A nanobody against the HigA antitoxin, one mutant at a time

A methionine on a helix of the target, with a proline on one side and a tyrosine on the other, meets three separate parts of the starting binder. The target is a HigA family addiction module antitoxin from Bilophila, possibly just one domain of it, and the binder is a nanobody of 124 residues. Every structure and binding effect described here comes from computation, and none is a laboratory measurement.

Target sequence: MRVRTHPGEILLKEFLKPMYITPHALAIALGVPATSIADIVHQRRAATADTAAQLSRYFGTKPDFWLNLQSAHDISAAERDKAAEL

Starting nanobody: QVKLEESGGGSVQTGGSLRLTCAASGRTFSTLLMGWFRQAPGKEREFVSGINWNGIPLGYADSVKGRFTISRDNAKNTVDLQMNSLKPEDTAIYYCAAWRASYSPARIGDSGYWGQGTQVTVSS

Folding the sequences together gives this model.
């Protein structure tokens, strides 16, 4: 079972880097702690509903875009772990 | 469904300024990301700057930071790029683009809306 891409990787590679936005600059624009964005980008933290809503408003994505990515990642990781137990 | 028309291009000496304007028409332009790309001869089209529908700038290419300023006027349906301290390497065709946020700028291609382009030439 392949683990689906973490939303932090999508945020970094598909949004921040191509548009020349640093995680620090994004955190400032959203009014959140710099560590929150950095941790999501480095895949140390899940995108919470609150942060996902802020990302959606800033970038203009559909309201559930970021949470759907997070859910797909988490479900696929759980399925991989379950398959390894068998 | 969205039409984009650039204006304000031309020739200028190094150190000069130009202001590009992109006029948008169409039914849903106010929900799109908008921005500017440029293409120098023999190079791939590159992102210059973008702006969200609330008028908040997204980012600037490193080569233009501090010199270019993007702005948006939703009442006039325009996006402007103020280009100061122009350099010969800024010479390119500048394209206005509009796209949905679910597309990376690198993957806009045929999925986004593009203007015809306006030439900017910066001489020594």
């Amino acid at each position: 079972m392949r683990v689906r891409t973490h939303p932090g990787e999508i945020l970094l590679k598909e949004f921040l880097k191509p548009m020349y936005i640093t995680p620090h600059a994004l955190a400032i624009a959203l009014g959140v702690p710099a560590t929150s964005i950095a941790d999501i980008v480095h895949q140390r933290r899940a995108a919470t509903a609150d942060t996902a809503a802020q990302l959606s408003r800033y970038f203009g994505t559909k309201p559930d875009f970021w949470l759907n990515l997070q859910s797909a990642h988490d479900i696929s990781a759980a399925e991989r772990d379950k398959a390894a137990e068998l | 469904q969205v039409k984009l028309e650039e204006s304000g291009g031309g020739s200028v000496q190094t150190g000069g300024s130009l202001r590009l304007t992109c006029a948008a028409s169409g039914r849903t332009f106010s929900t799109l990301l908008m921005g500017w790309f440029r293409q120098a001869p023999g190079k791939e089209r590159e992102f210059v700057s973008g702006i969200n529908w609330n008028g908040i700038p997204l980012g600037y290419a490193d080569s233009v930071k501090g010199r270019f300023t993007i702005s948006r006027d939703n009442a006039k349906n325009t996006v402007d790029l103020q280009m100061n301290s122009l350099k010969p390497e800024d010479t390119a065709i500048y394209y206005c683009a509009a796209w949905r946020a679910s597309y990376s700028p690198a993957r806009i291609g045929d999925s986004g809306y593009w203007g015809q382009g306006t030439q900017v030439t910066v001489s020594s």

Residues are numbered sequentially along each chain, without an antibody numbering scheme. The methionine is the target's Met19, and it meets the binder's framework at Phe47, CDR2 at Leu58 and CDR3 at Pro105. The site also includes the target's Glu14, Pro18 and Tyr20, and a second stretch where helical Tyr58 and Phe59 lead into a loop of Gly60, Thr61 and Lys62. Each mutant is made from the best design so far, the incumbent, and compared with it.

Changing the binder's Gly59 to Leu, in CDR2, makes the nanobody less likely to bind, by the model. The glycine sits just within reach of the target's Met19, Tyr20 and Ile21, and with leucine there the complex cannot be placed reliably. Glycine has no side chain, so its sparse contacts may conceal a close approach that leaves little room.

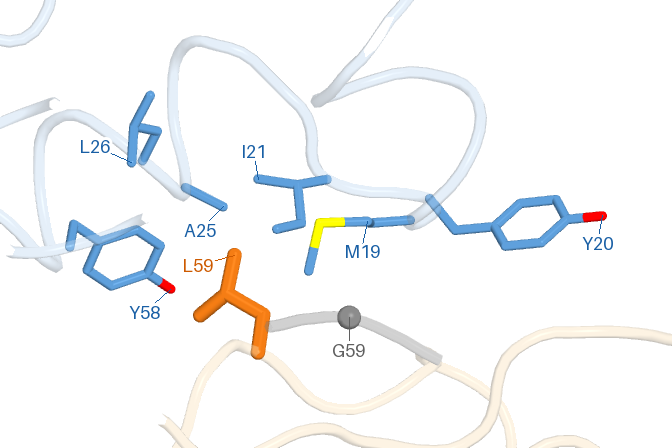
Binder Gly59 to Leu near target Met19, Tyr20 and Ile21, with the old side chain gray, the new one orange and the target's residues blue. Only one of the repeated predictions is pictured each time, with dashes for its possible hydrogen bonds; a bond that most other predictions lack is treated as absent in the text.

With the binder's Leu33 changed to Phe, in CDR1, computed binding goes down. Leucine lightly brushes the target's Met19 and Phe59, and an aromatic ring might seem a natural partner for both. Yet the mutant has no dependable binding arrangement, which suggests that the rigid ring fits poorly here.

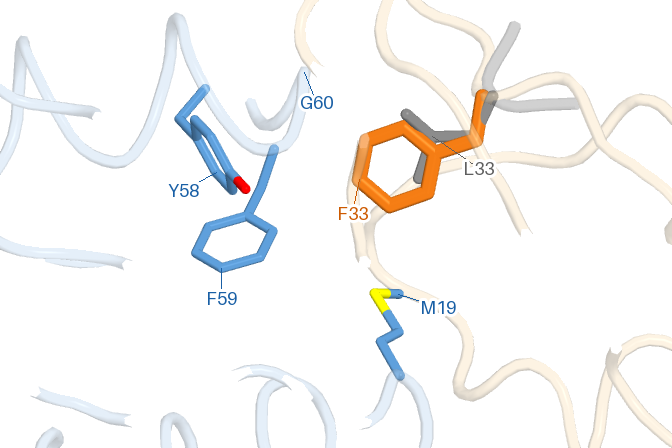
Binder Leu33 to Phe beside target Met19, Tyr58, Phe59 and Gly60.

Trp99 to Asn, in the binder's CDR3, lowers computed binding. The tryptophan only grazes the target's Met19, and the model is unsure where the asparagine mutant sits. So small a contact hardly explains the loss; the large ring may help support the loop itself.

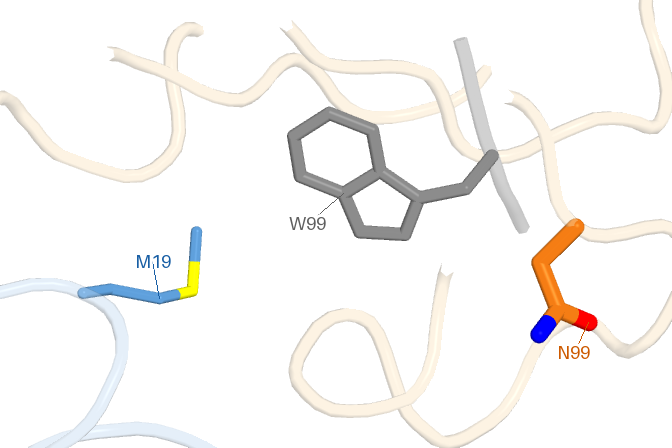
Binder Trp99 to Asn near target Met19.

The binder's Gly59 to Ala gives a mutant that the model rates less likely to bind. Alanine adds just a methyl group beside the target's Met19, Tyr20 and Ile21, yet the placement again becomes uncertain. Taken with the leucine, this implies either very little space or a backbone shape that glycine adopts most easily.

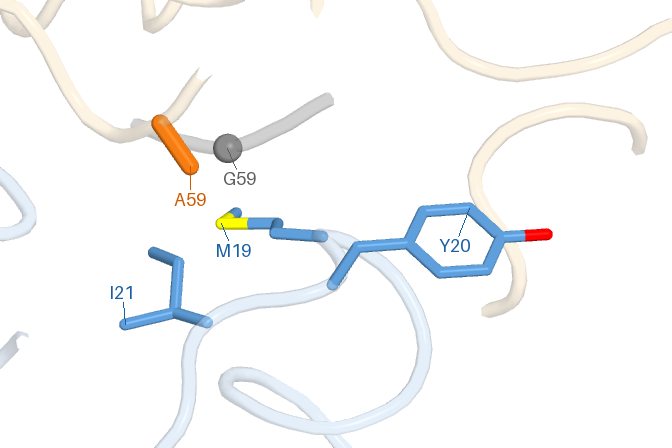
Binder Gly59 to Ala next to target Met19, Tyr20 and Ile21.

For Leu58 to Phe, in the binder's CDR2, computed binding falls. Leucine rests against the target's Met19 and Tyr58, linking the two stretches of the site. Phenylalanine is also hydrophobic, but yields no trustworthy complex, so the shape of this side chain probably matters as well as its dislike of water.

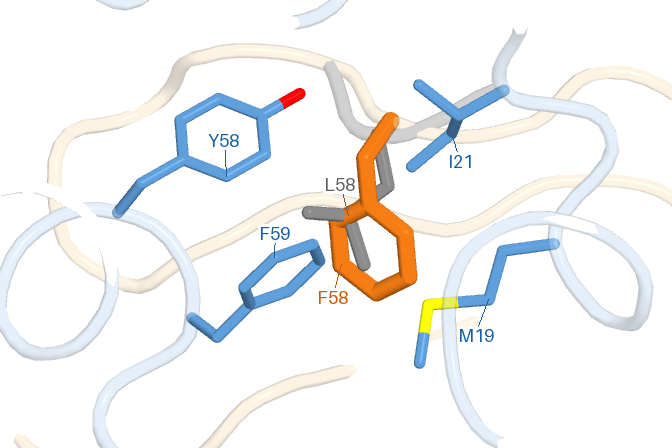
Binder Leu58 to Phe, laid onto the earlier design's pose, among target Met19, Ile21, Tyr58 and Phe59.

Ile56 to Leu, also in the binder's CDR2, raises computed binding. Isoleucine makes only glancing contact with the target's Tyr58, whereas leucine settles against it. The two are isomers, and moving the branch one carbon farther from the backbone appears to suit the tyrosine better. The binder's Gly59 also gains a backbone-to-backbone hydrogen bond with the target's Met19. This mutant becomes the incumbent.

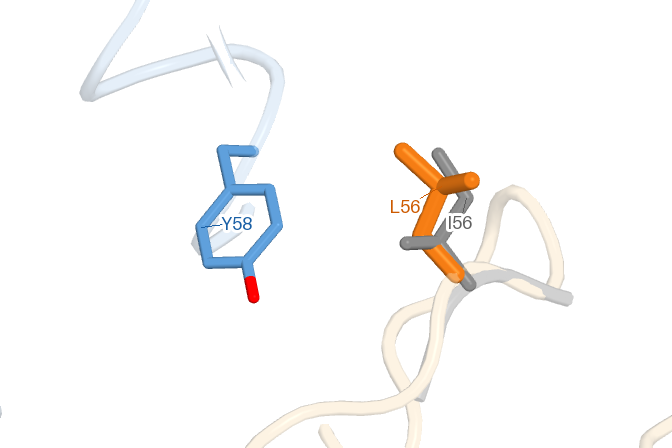
Binder Ile56 to Leu beside target Tyr58.

When the binder's Leu33 goes to Trp, computed binding drops sharply. In the new incumbent, Leu33 lies snugly against the target's Met19 and Phe59. The tryptophan mutant has no reliable position on the target, consistent with the earlier hint that this spot has little room for a ring.

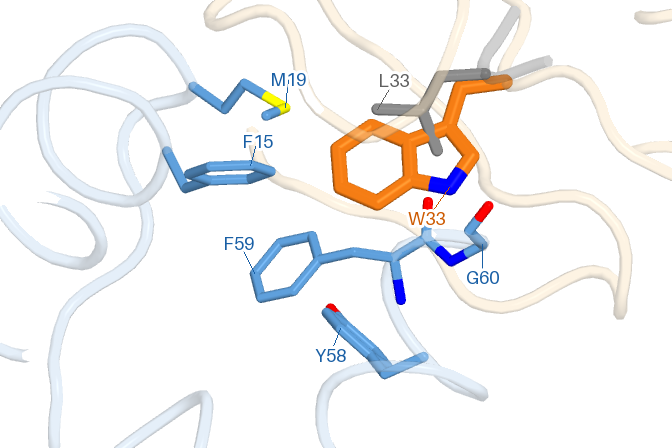
Binder Leu33 to Trp, laid onto the earlier design's pose, with target Phe15, Met19, Tyr58, Phe59 and Gly60.

Leu33 to Val leaves the binder far less likely to bind, by the model. No convincing complex remains to show what becomes of the contacts with the target's Met19 and Phe59. Valine is shorter than leucine and branches right beside the backbone, so excess bulk cannot be the whole story. The position may need a side chain of about leucine's reach and outline.

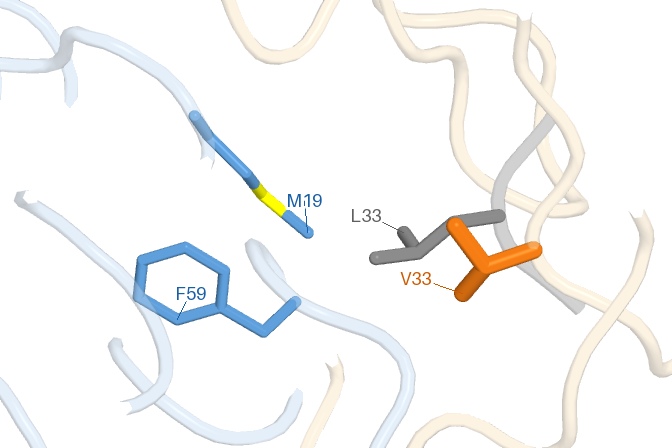
Binder Leu33 to Val near target Met19 and Phe59.

Changing Ser102 to Glu, in the binder's CDR3, makes binding more likely in the model. Serine scarcely reaches the target's Phe15 and Phe65. Glutamate lies along the target's Thr61 and Phe65 and forms a hydrogen bond to the backbone of its Lys62. A longer side chain with a polar tip plausibly does both jobs, supplying carbon surface and a hydrogen bond acceptor. The gain comes although the binder's Leu33 loses its packing with target Phe59, and its Gly59 loses the bond to target Met19. The incumbent now carries Leu56 and Glu102.

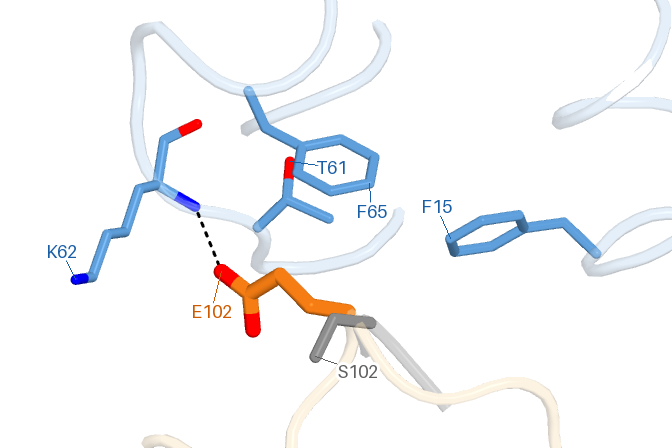
Binder Ser102 to Glu with target Phe15, Thr61, Lys62 and Phe65.

Ser104 to Glu, two residues along the binder's CDR3, brings a large fall in computed binding. Serine nestles against the target's Glu14 and forms a hydrogen bond to its backbone, while the mutant cannot be positioned with confidence. The longer side chain probably disrupts that close fit, and it would also put one negative charge beside another.

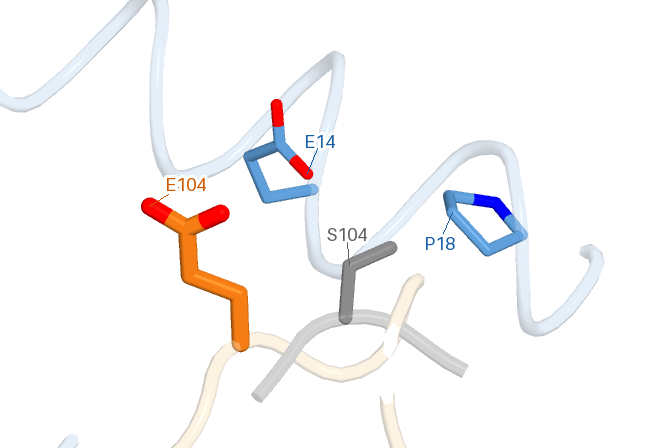
Binder Ser104 to Glu near target Glu14 and Pro18.

One mutant combines the binder's Gly59 to Asn, Ala101 to Asp and Arg107 to Gln, and is much less likely to bind, by the model. Beforehand, Gly59 skirts the target's Met19, Tyr20 and Ile21, Ala101 presses against its Phe59, Gly60 and Thr61, and Arg107 makes a salt bridge with its Glu14. Afterward there is no dependable arrangement. Crowding at the glycine, a charge in a tight spot and removal of the salt bridge are all plausible causes, and this mutant cannot separate them.

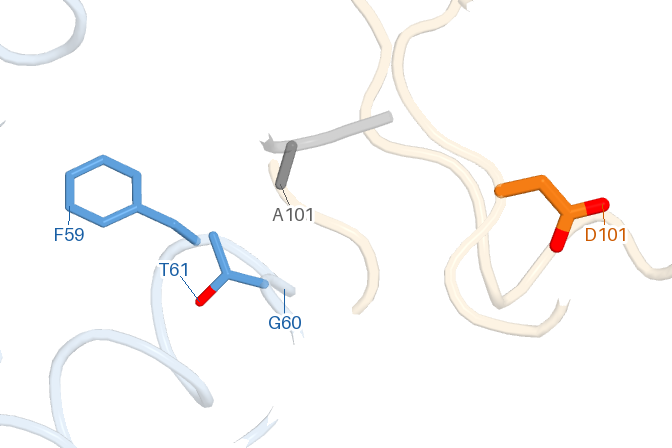
Binder Ala101 to Asp, laid onto the earlier design's pose, against target Phe59, Gly60 and Thr61.

With the binder's Ala101 changed to Gly, in CDR3, computed binding goes up. Alanine's firm contact with the target's Phe59, Gly60 and Thr61 gives way to a light touch on those residues and Phe15. Meanwhile the binder's Leu33 regains its packing against target Phe59. Removing the methyl group may let the loop relax and its neighbors seat better, a reminder that a residue's own contacts are an incomplete guide to its worth. Gly101 joins the incumbent.

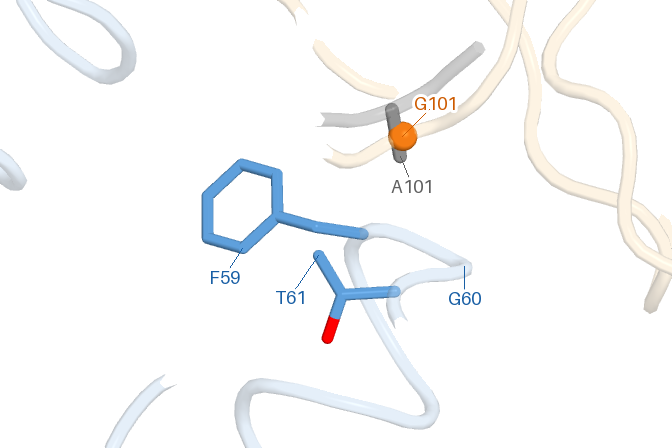
Binder Ala101 to Gly beside target Phe59, Gly60 and Thr61.

Together, the binder's Thr31 to Asn, Arg100 to Lys and Ser104 to Gln send computed binding steeply down. Thr31 is marginally in touch with the target's Gly60, and Arg100 sits near the like charge of its Lys62; neither new residue keeps a consistent contact. Gln104 only skims the target's Glu14 and Phe65, without serine's backbone hydrogen bond. That loss is a reasonable suspect, given the result with glutamate there, but the other two replacements may share the blame.

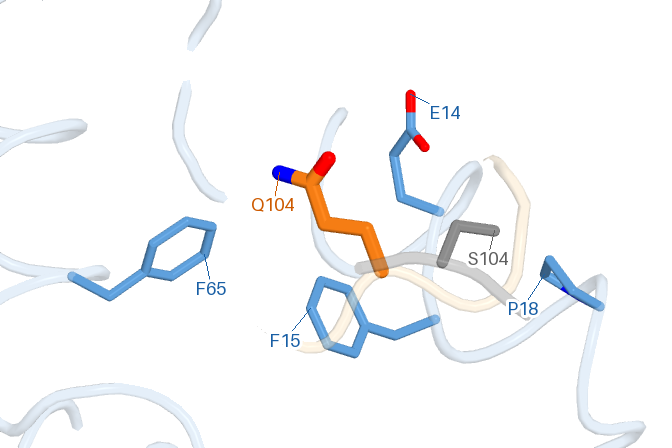
Binder Ser104 to Gln with target Glu14, Phe15, Pro18 and Phe65.

Leu58 to Ala, in the binder's CDR2, is less likely to bind according to the model. Alanine still meets the target's Tyr58, but gives up leucine's contact with Met19 and the hydrogen bond from its backbone to Tyr58. Farther off, the binder's Glu102 loses its hold on target Thr61 and the Lys62 backbone, and new contacts by the binder's Leu33 and Ser104 do not compensate. With both a larger and a smaller residue faring worse, leucine seems well sized for position 58.

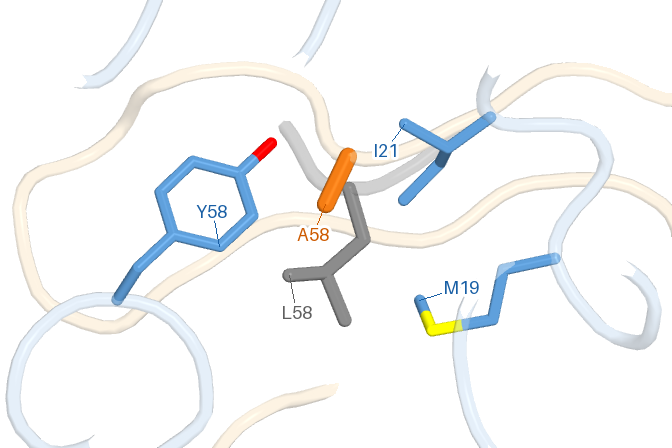
Binder Leu58 to Ala near target Met19, Ile21 and Tyr58.

Tyr103 to Asp, in the binder's CDR3, leaves computed binding about level. Both residues have only a faint contact with the target's Phe15, which likely explains why so drastic a change in chemistry is tolerated. The binder's Ser104 adds a hydrogen bond to target Glu14, its Ala106 meets target Pro18, and its Arg100 moves clear of target Lys62, all without a net benefit. The incumbent keeps Tyr103.

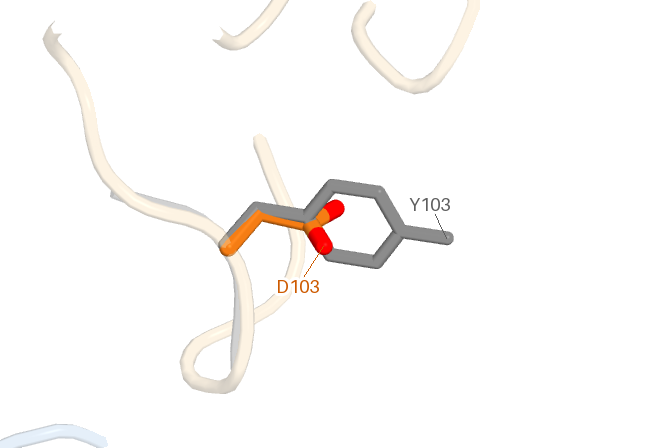
Binder Tyr103 to Asp, with no target residue close enough to be drawn.

After Asn52 to Leu, in the binder's CDR2, the model finds binding far less likely. Asparagine makes a hydrogen bond to the backbone of the target's Tyr58, and the leucine mutant has no settled placement. Leucine is similar in size but has no polar group on its side chain, so that bond is probably an important anchor.

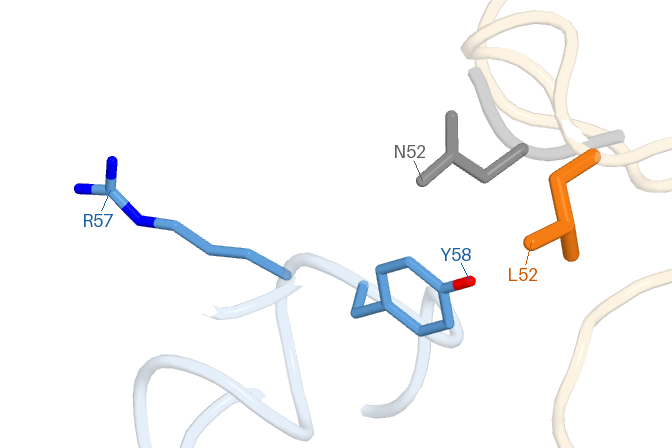
Binder Asn52 to Leu beside target Arg57 and Tyr58.

Computed binding declines when the binder's Glu102 goes to Phe. Glutamate's packing against the target's Thr61 and Phe65 and its bond to the Lys62 backbone are exchanged for loose contacts with Phe15, Gly60, Thr61 and Phe65. The binder's Ser104 also trades its bond to the backbone of target Glu14 for another to the same residue. Despite the aromatic neighbors, position 102 appears to prefer a flexible side chain with a polar end.

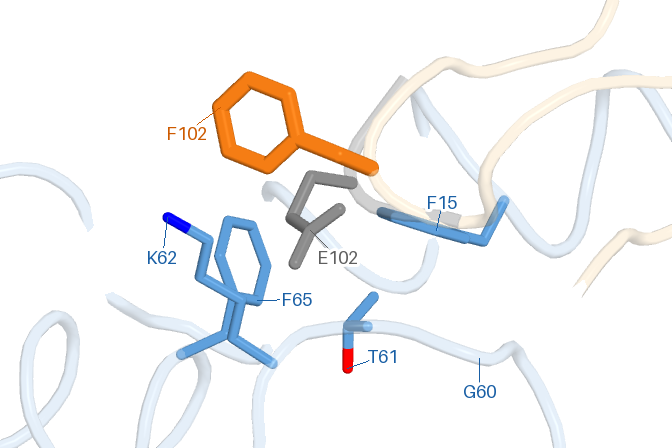
Binder Glu102 to Phe among target Phe15, Gly60, Thr61, Lys62 and Phe65.

Pro105 to Leu, in the binder's CDR3, makes no clear difference to computed binding. Leucine covers the target's Pro18 and Met19 as proline does, so either nonpolar side chain seems adequate. The binder's Gly101 gains a backbone bond to target Gly60 and its Arg100 leaves target Lys62, while target Glu14 loses both the backbone bond from Ser104 and the salt bridge from Arg107. These changes may roughly cancel, and the incumbent retains Pro105.

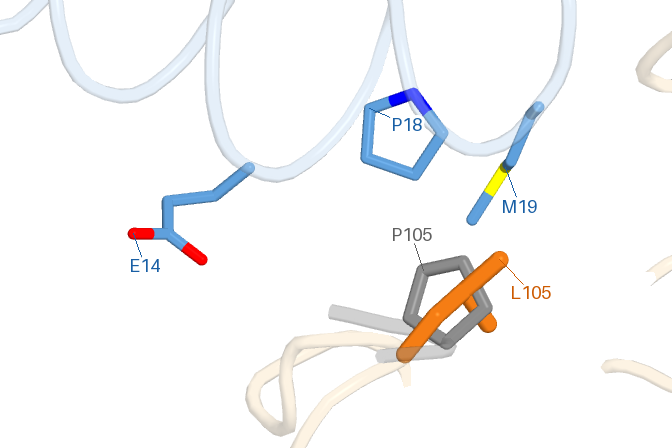
Binder Pro105 to Leu with target Glu14, Pro18 and Met19.

A mutant with the binder's Thr31 to Asp and Leu33 to Asn in CDR1, plus Trp53 to Gln in CDR2, is more likely to bind, by the model. Asn33 exchanges leucine's packing against the target's Phe59 for a hydrogen bond to that residue's backbone. Asparagine branches at the same carbon as leucine, so it may fit where rings and valine do not. Asp31 has no lasting contact, where threonine brushed target Gly60, and Gln53 grazes target Gly60, where tryptophan by now only grazed target Arg57.

Elsewhere in this mutant, the binder's Lys65 gains a hydrogen bond to the backbone of target Tyr20, its Gly101 bonds backbone to backbone with target Gly60, and its Arg100 no longer sits near target Lys62. None of the three replacements is tested alone, so the credit belongs to the set, and all three enter the incumbent.

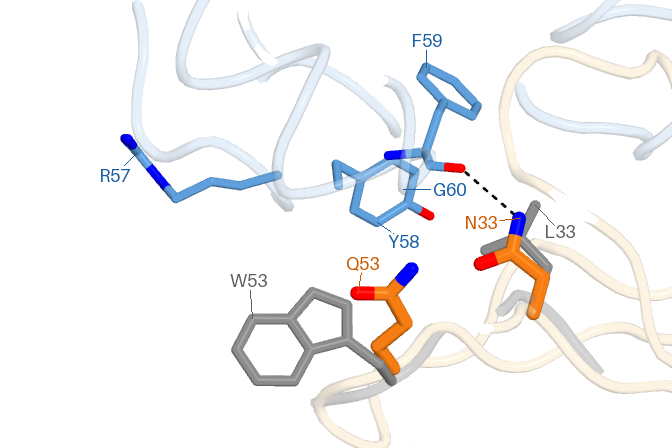
Binder Leu33 to Asn and Trp53 to Gln with target Arg57, Tyr58, Phe59 and Gly60.

That incumbent is the best design overall, carrying Asp31, Asn33, Gln53, Leu56, Gly101 and Glu102. The model rates it far more likely to bind than the starting nanobody and is confident in its interface.

Final nanobody: QVKLEESGGGSVQTGGSLRLTCAASGRTFSDLNMGWFRQAPGKEREFVSGINQNGLPLGYADSVKGRFTISRDNAKNTVDLQMNSLKPEDTAIYYCAAWRGEYSPARIGDSGYWGQGTQVTVSS

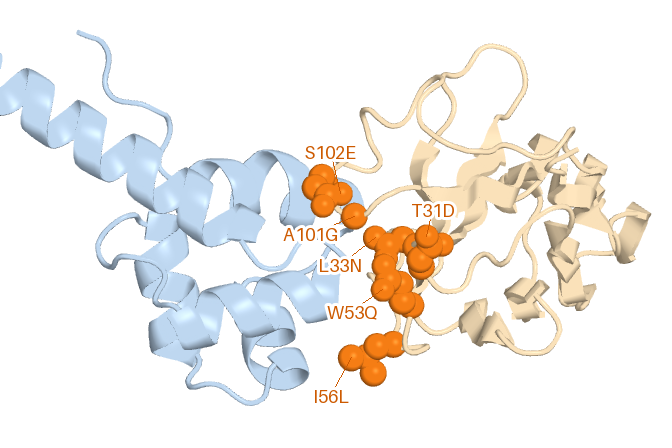
The whole final complex, with the target pale blue, the binder pale orange and the side chains that differ from the start as orange spheres.

The predictions favor a binder that combines well-fitted nonpolar contacts with hydrogen bonds to the target's backbone. Leucines at binder positions 56 and 58 cover the target's Tyr58, while binder Phe47, Leu58 and Pro105 surround its Met19, with leucine an acceptable alternative at 105. The framework's Ala61 and Asp62 lie against target Tyr20. The backbone bonds run from binder Asn52 to target Tyr58, Asn33 to Phe59, Gly101 to Gly60, Glu102 to Lys62, Ser104 to Glu14 and Lys65 to Tyr20. Binder Arg107 supplies a positive partner for target Glu14, though one mutant loses that salt bridge at no clear cost.

On the binder, the predictions also favor glycine at 59 and 101, tryptophan at 99, a small polar residue at 104 and a long one at 102, while 103 accepts either tyrosine or aspartate. They argue against aromatic rings at 33, 58 and 102, valine at 33, alanine at 58, a side chain at 59, glutamate at 104, and a nonpolar residue in place of Asn52.